Redesigning a Minibinder for a Mesorhizobium Ester Cyclase

The target is an ester cyclase from Mesorhizobium sp., or possibly one domain of it. Its site spans a helix, neighboring strands and loops. The binder is an 83-residue miniprotein. All structures and outcomes here come from a structural model and remain unverified predictions.

Target sequence: MGQTGQSGLSRSRRSSRQCHPIGFDDWRKSLTEFFVGFPDGHHAVDDCVSDADKVVTRGRFQGTHTGVFHGVEPSGKCVSVGVIHIDRVENGIVVEHFGQLDGLGLMHQIGAF

Starting binder: PSLRERLEEAQRVLDEYLIEAELDFGEFMGLGDARAVVGRALREGDETAEEVLREIEEKLRNYGVDEELIERVMREMRRILRQ

In silico complex, binder last:
């Protein structure tokens, strides 16, 4: 899975003022852009830590830039960028999912700048 | 069709769900993880159709996906992968 936002915001979203979190719809749109830009995209887990009701994974998003991604024409370049996910689990079910991906590194690797 | 061809079709069907269907959080996450299972099978070529089917269902259940949707998705995946 590519760049992810705070999917938990859509499930438990508070009405309070928010500075940076993106909602589920924005996160879903972002993820589908990864499916288009990197159809072979996948995550490789490098590290996994759990405590209480949370599971944290650290790894890499990897794929080949063969579709349009954020307005950048396919470059054919392979990418590998860091990604961290945090899942909250209740009764064996993932109920929140947060993620951060090195978006600047990704855009650099496909030659956007 | 070959197993590779069947896996490619399975991925296309999952992509249609992910891109076009109206999905809540758990449905989107579960289908995304199911797509990743298929993607890994395509990359590595070391799984049987039955192993892929079991993993797809497991991923859907990790997110509390509604049983009706799980059954519908699994019916399609079985149709494709057990050809």
């Amino acid at each position: 899975m590519g760049q992810t936002g705070q999917s938990g915001l859509s499930r438990s979203r508070r009405s309070s003022r928010q500075c940076h979190p993106i909602g589920f719809d924005d996160w879903r749109k972002s993820l589908t852009e990864f499916f288009v830009g990197f159809p072979d995209g996948h995550h490789a887990v490098d590290d996994c830590v759990s405590d209480a009701d949370k599971v944290v994974t650290r790894g890499r998003f990897q794929g080949t830039h063969t579709g349009v991604f954020h307005g950048v024409e396919p470059s054919g370049k392979c990418v590998s960028v860091g990604v961290i996910h945090i899942d909250r689990v209740e009764n064996g079910i993932v109920v929140e999912h947060f993620g951060q991906l090195d978006g600047l590194g990704l855009m650099h690797q496909i030659g956007a700048f | 069709p070959s197993l590779r061809e069947r896996l490619e079709e399975a991925q296309r069907v999952l992509d249609e769900y992910l891109i076009e269907a109206e999905l809540d959080f758990g449905e989107f996450m579960g289908l995304g993880d199911a797509r990743a299972v298929v993607g890994r099978a395509l990359r590595e070529g070391d799984e049987t159709a039955e192993e892929v089917l079991r993993e797809i269902e497991e991923k859907l259940r990790n997110y509390g996906v509604d049983e009706e949707l799980i059954e519908r998705v699994m019916r399609e995946m079985r149709r494709i992968l057990r050809q």

Mutations always refer to the binder, and target residues are labelled as such.

Problem. Round 1 makes E20R, L23E and D24T. L23 rests on target R28, while E20 grazes that arginine and D24 grazes target F24. How does it compare with the start?

Solution. It ranks lower, with no reliable pose. Losing leucine's packing may contribute, but the mutations cannot be separated.

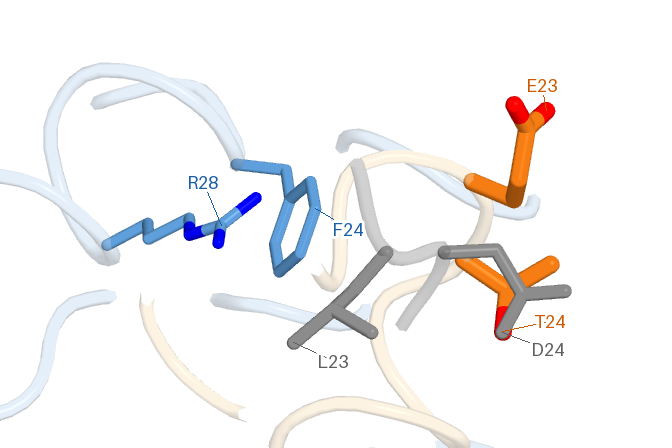
L23E and D24T overlaid on the earlier pose near target F24 and R28, with old side chains gray, new ones orange and target residues blue. Here and below, any dashes link polar atoms that lie close in one sampled model; some don't hold up in repeat predictions, and the text doesn't count them.

Problem. The backbones of A21 and N62 hydrogen-bond to target R28 and V94, respectively. R35 lies against target F35 and bonds to the backbone of target P39. What follows from A21Y, R35I and N62R?

Solution. Predicted affinity is lower, and docking is uncertain. Isoleucine cannot supply arginine's side-chain hydrogen bond, one possible cause.

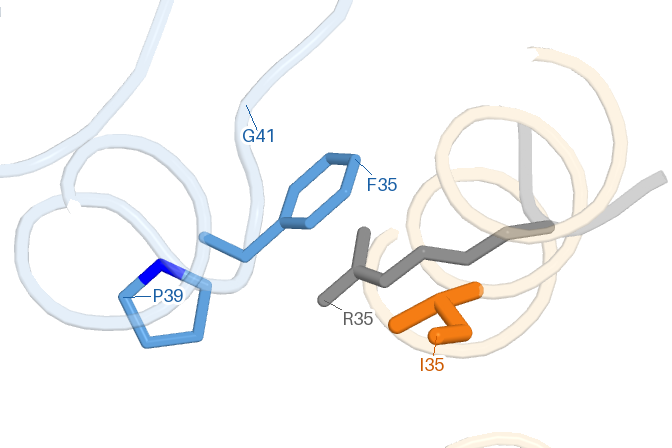
R35I beside target F35, P39 and G41.

Problem. Round 3 combines F25E, R61H and N62W. F25 packs against target V95, E96 and H97, R61 brushes target I93, and N62 pairs with the backbone of target V94. How does it fare?

Solution. The calculation disfavors it and settles on no pose. Replacing a ring with a negative charge near target E96 may be costly.

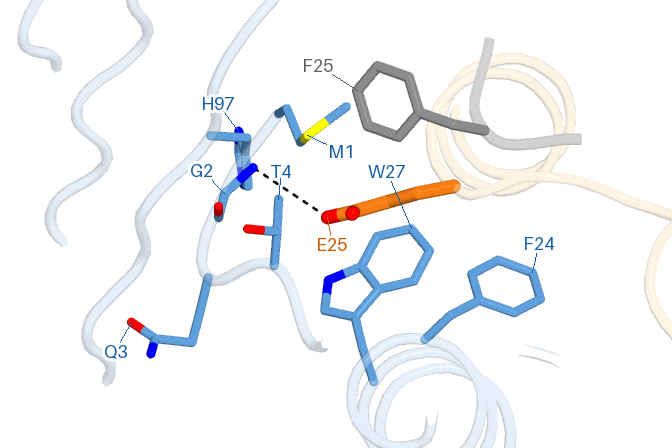
F25E with target F24, W27 and H97.

Problem. E22 skims target R28, F25 lies on the target strand, and Y63 meets target V94. What do E22Q, F25A and Y63F do?

Solution. The variant is inferior by the score and cannot be placed confidently. Alanine plausibly gives up too much of the ring's packing.

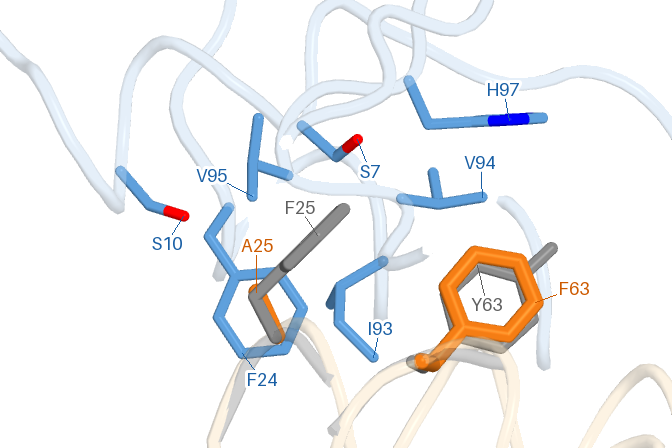
F25A and Y63F overlaid on the earlier pose near target F24, V94, V95 and H97.

Problem. Round 5 makes G32A, A36Y and R43N in helix 2. G32 and A36 have no consistent contacts, and R43 leans on target H42. What happens?

Solution. It ranks far higher and becomes the best design so far. A32 reaches target F35, and Y36 lies against target F35, G41, H42 and H43. N43 hydrogen-bonds to target D40 and keeps touching target H42. Binder R40 and L42 also engage target H42 and D40, respectively, and R35 adds a bond to the backbone of target F35. The tyrosine probably fills unused space while alanine steadies the helix, though credit belongs to the trio.

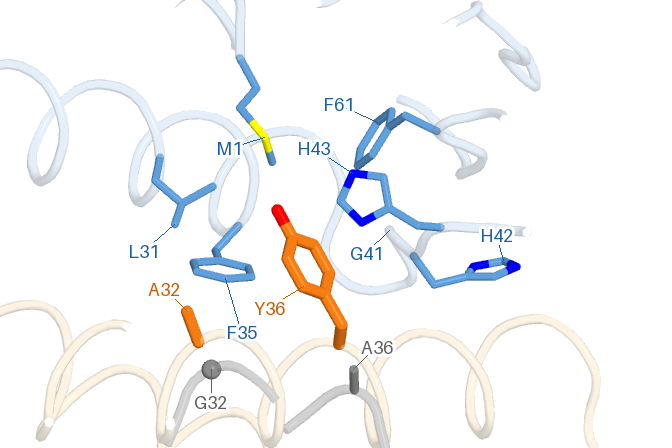
A36Y and G32A with target L31, F35, G41, H42 and H43.

Problem. Q11, in helix 1, only grazes target P39. Does Q11A matter?

Solution. The variant is more likely to bind, by the model, and is carried forward. A11 has no regular contact, and R35 loses its bond to the backbone of target F35. The contacts do not explain the gain, though alanine generally suits helices.

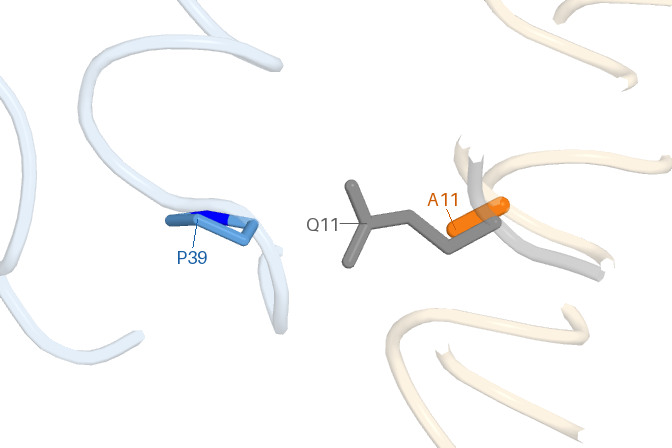
Q11A near target P39.

Problem. F25 now contacts target G5, E96 and H97, A32 lightly touches target L31 and F35, and N43 bonds to target D40. What about F25M, A32R and N43H?

Solution. The ranking is about level, so they are not kept. M25 meets target V94 and E96, R32 lies along target L31, and H43 preserves the bond while reaching target G63. Binder L23 and M29 gain contacts with target H20 and V94, respectively. The replacements seem to do comparable jobs, although gains and losses could cancel.

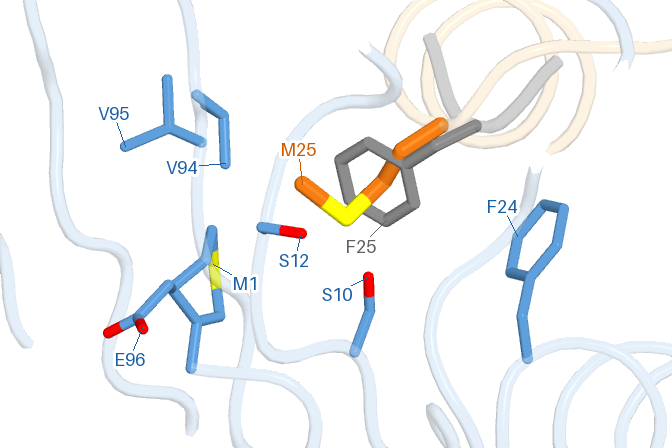
F25M with target F24, V94, V95 and E96.

Problem. L42 sits against target D40. How does L42F compare?

Solution. Predicted affinity is lower. The new ring hardly reaches target D40, and binder F25 trades target E96 for target F24. A rigid ring may fit this spot less well than leucine.

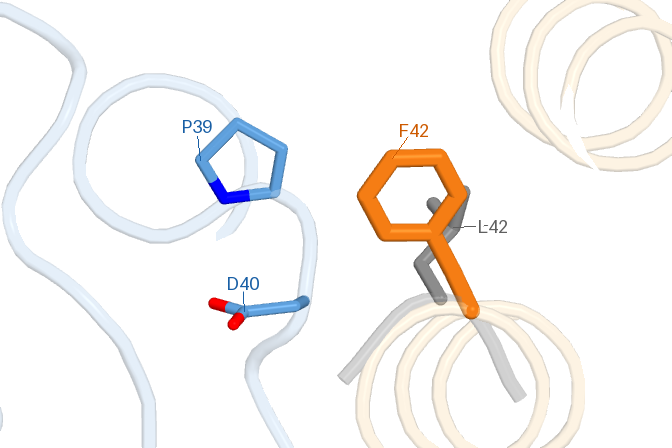
L42F near target P39 and D40.

Problem. Y63, in helix 3, rests on target V94. What does Y63I do?

Solution. The calculation has no real preference, and tyrosine stays. I63 makes no lasting contact, suggesting that this packing contributes little.

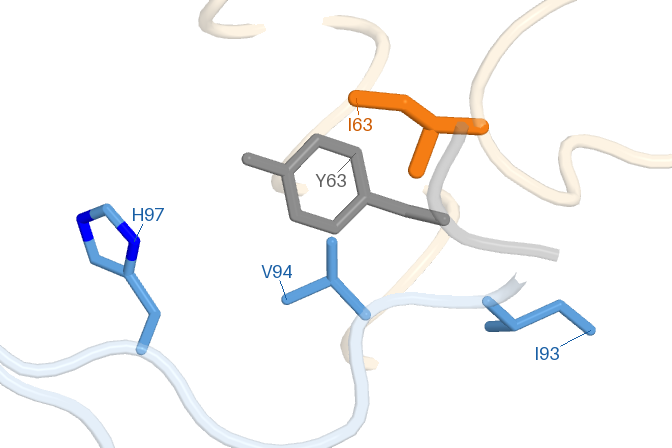
Y63I near target I93, V94 and H97.

Problem. Round 10 makes L18Y, F28W and R35H. L18 bonds through its backbone to target R28 and touches target F35. F28 nestles among target F24, W27, R28 and L31, while R35 spans target F35 and P39. What results?

Solution. The variant is far inferior by the score, without a dependable pose. Larger rings may crowd the target helix, and histidine lacks arginine's reach.

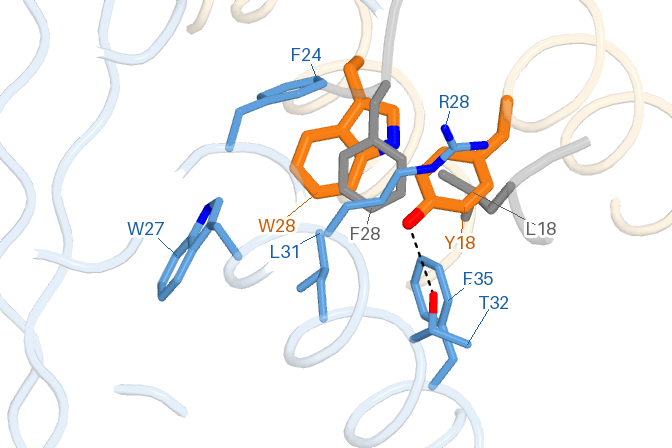
F28W and L18Y with target F24, W27, R28, L31 and F35.

Problem. R40 lies against target H42. How does R40S fare?

Solution. Predicted affinity is essentially unchanged, and arginine stays. Serine still touches target H42, and binder Y36 adds target L31. The long, charged side chain appears dispensable.

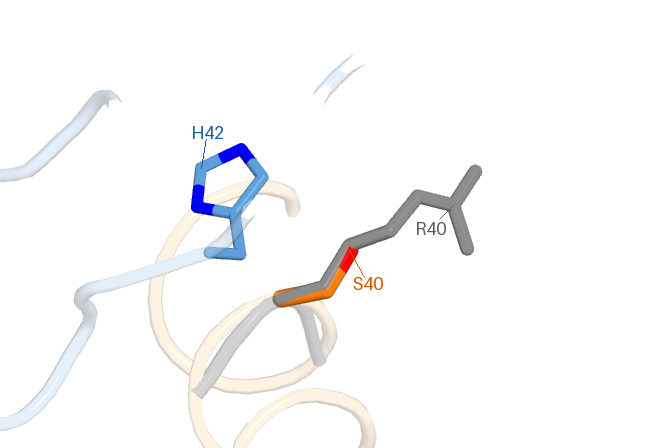
R40S beside target H42.

Problem. A21, in a loop, now only skims target R28. What comes of A21E?

Solution. It ranks about the same and is not adopted. E21 hydrogen-bonds to target R28, but through its backbone, so the added charge apparently earns little.

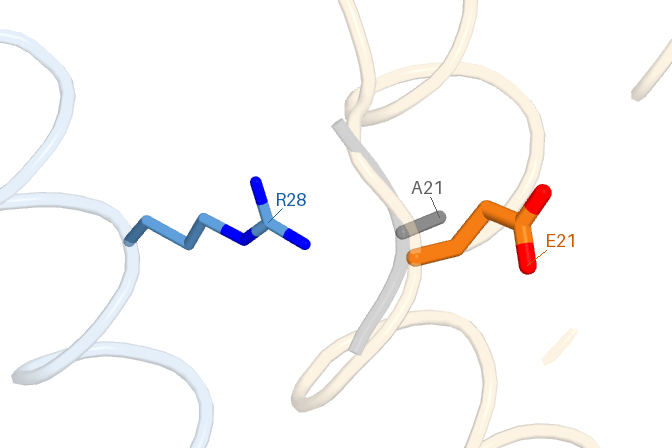
A21E beside target R28.

Problem. L18 touches target F35 and makes a backbone bond to target R28. What does L18E do?

Solution. The variant is less likely to bind, by the model. E18 still meets target F35, but the bond disappears. A carboxylate probably suits the aromatic surface poorly and may shift the backbone.

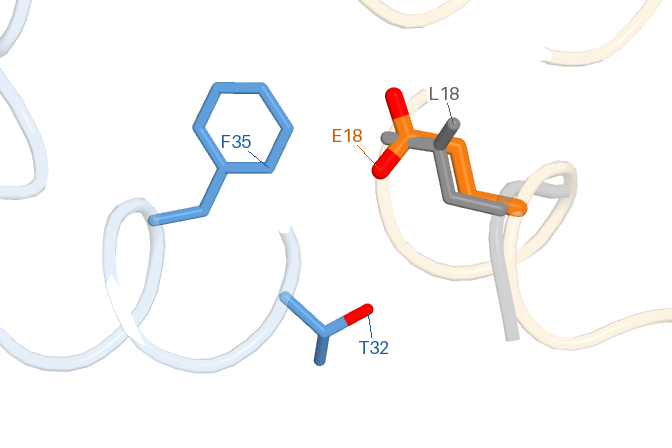
L18E with target T32 and F35.

Problem. Round 14 combines F28M, G39S and N43R. F28 sits against the target helix, G39 lightly contacts target P39 through H42, and N43 bonds to target D40. How does it rank?

Solution. It ranks far lower, and its placement is unresolved. Methionine may fit the helix less snugly, serine may crowd the loop, or arginine may undo asparagine's bond.

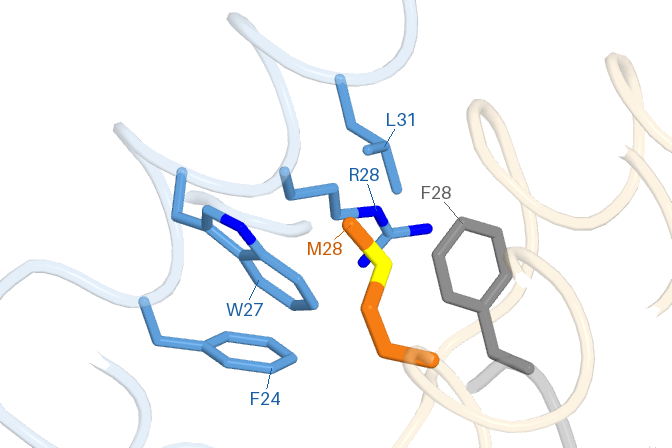
F28M among target F24, W27, R28 and L31.

Problem. M29 contacts target W27 and H97, Y36 covers target F35 and G41 through H43, and G64 brushes target I93. What follows from M29D, Y36A and G64E?

Solution. The calculation strongly disfavors them. A36 only grazes tyrosine's former patch, D29 keeps target W27 alone, and E64 still just brushes target I93. Binder F25 also loses target H97. Reduced packing at both 29 and 36 is a likely cause.

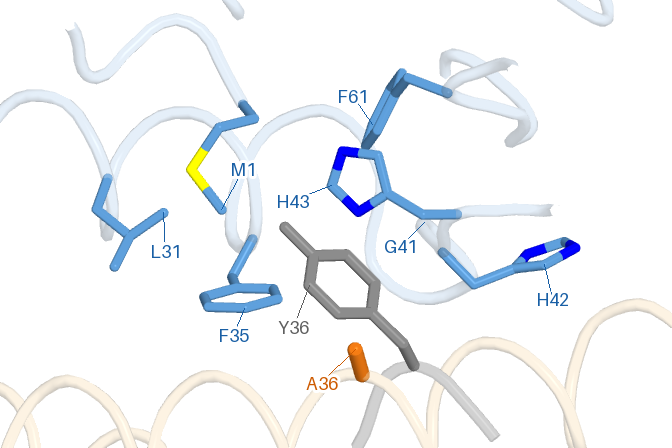
Y36A with target L31, F35, G41, H42 and H43.

Problem. A21 skims target R28, R35 bonds to the backbone of target P39, and L42 rests on target D40. What do A21G, R35Y and L42A do?

Solution. Predicted affinity is far lower, with no trustworthy pose. Losing arginine's bond, trimming leucine and loosening the loop could each contribute.

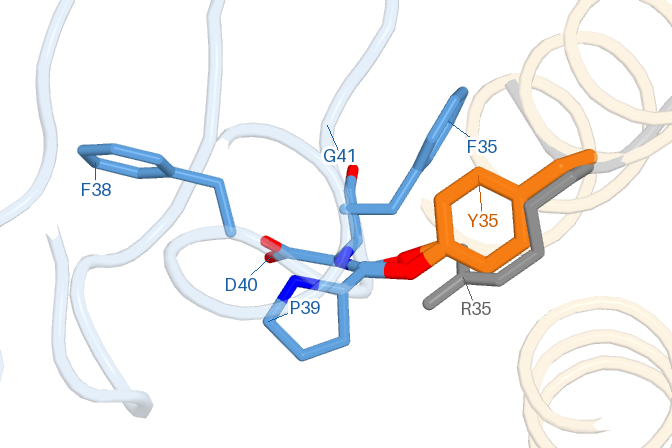
R35Y near target F35, P39, D40 and G41.

The overall best design comes from round 6 and carries Q11A, G32A, A36Y and R43N. It ranks far higher than the start, with a confidently predicted interface.

Final binder: PSLRERLEEAARVLDEYLIEAELDFGEFMGLADARYVVGRALNEGDETAEEVLREIEEKLRNYGVDEELIERVMREMRRILRQ

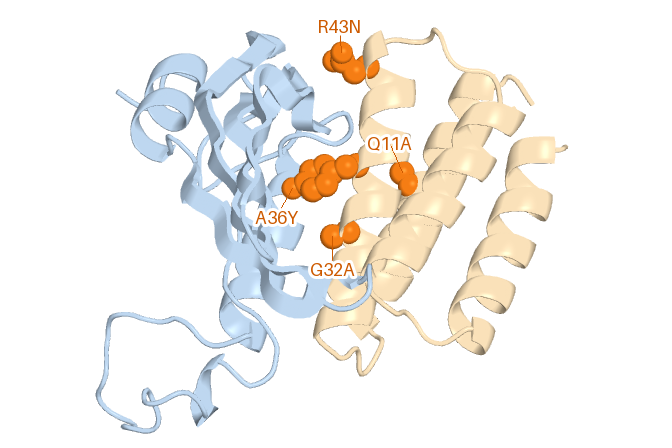
The whole final complex, target pale blue and binder pale orange, with side chains changed from the start as orange spheres.

The predictions favor a binder anchored by helix 2. F28 and M29 supply nonpolar packing around target W27, with F25 beside target E96 and H97. Tyrosine at 36 covers target F35 through to H43, arginine at 35 reaches the backbone of target P39, and asparagine or perhaps histidine at 43 bonds to target D40. These preferences are inferred from grouped mutations.

Single mutations favor leucine over glutamate at 18, leucine over phenylalanine at 42, and alanine over glutamine at 11, while 21, 40 and 63 tolerate the substitutions tried. The calculations argue against acids at the nonpolar contacts, shrinking 25 or 36 to alanine, and replacing F28 or R35.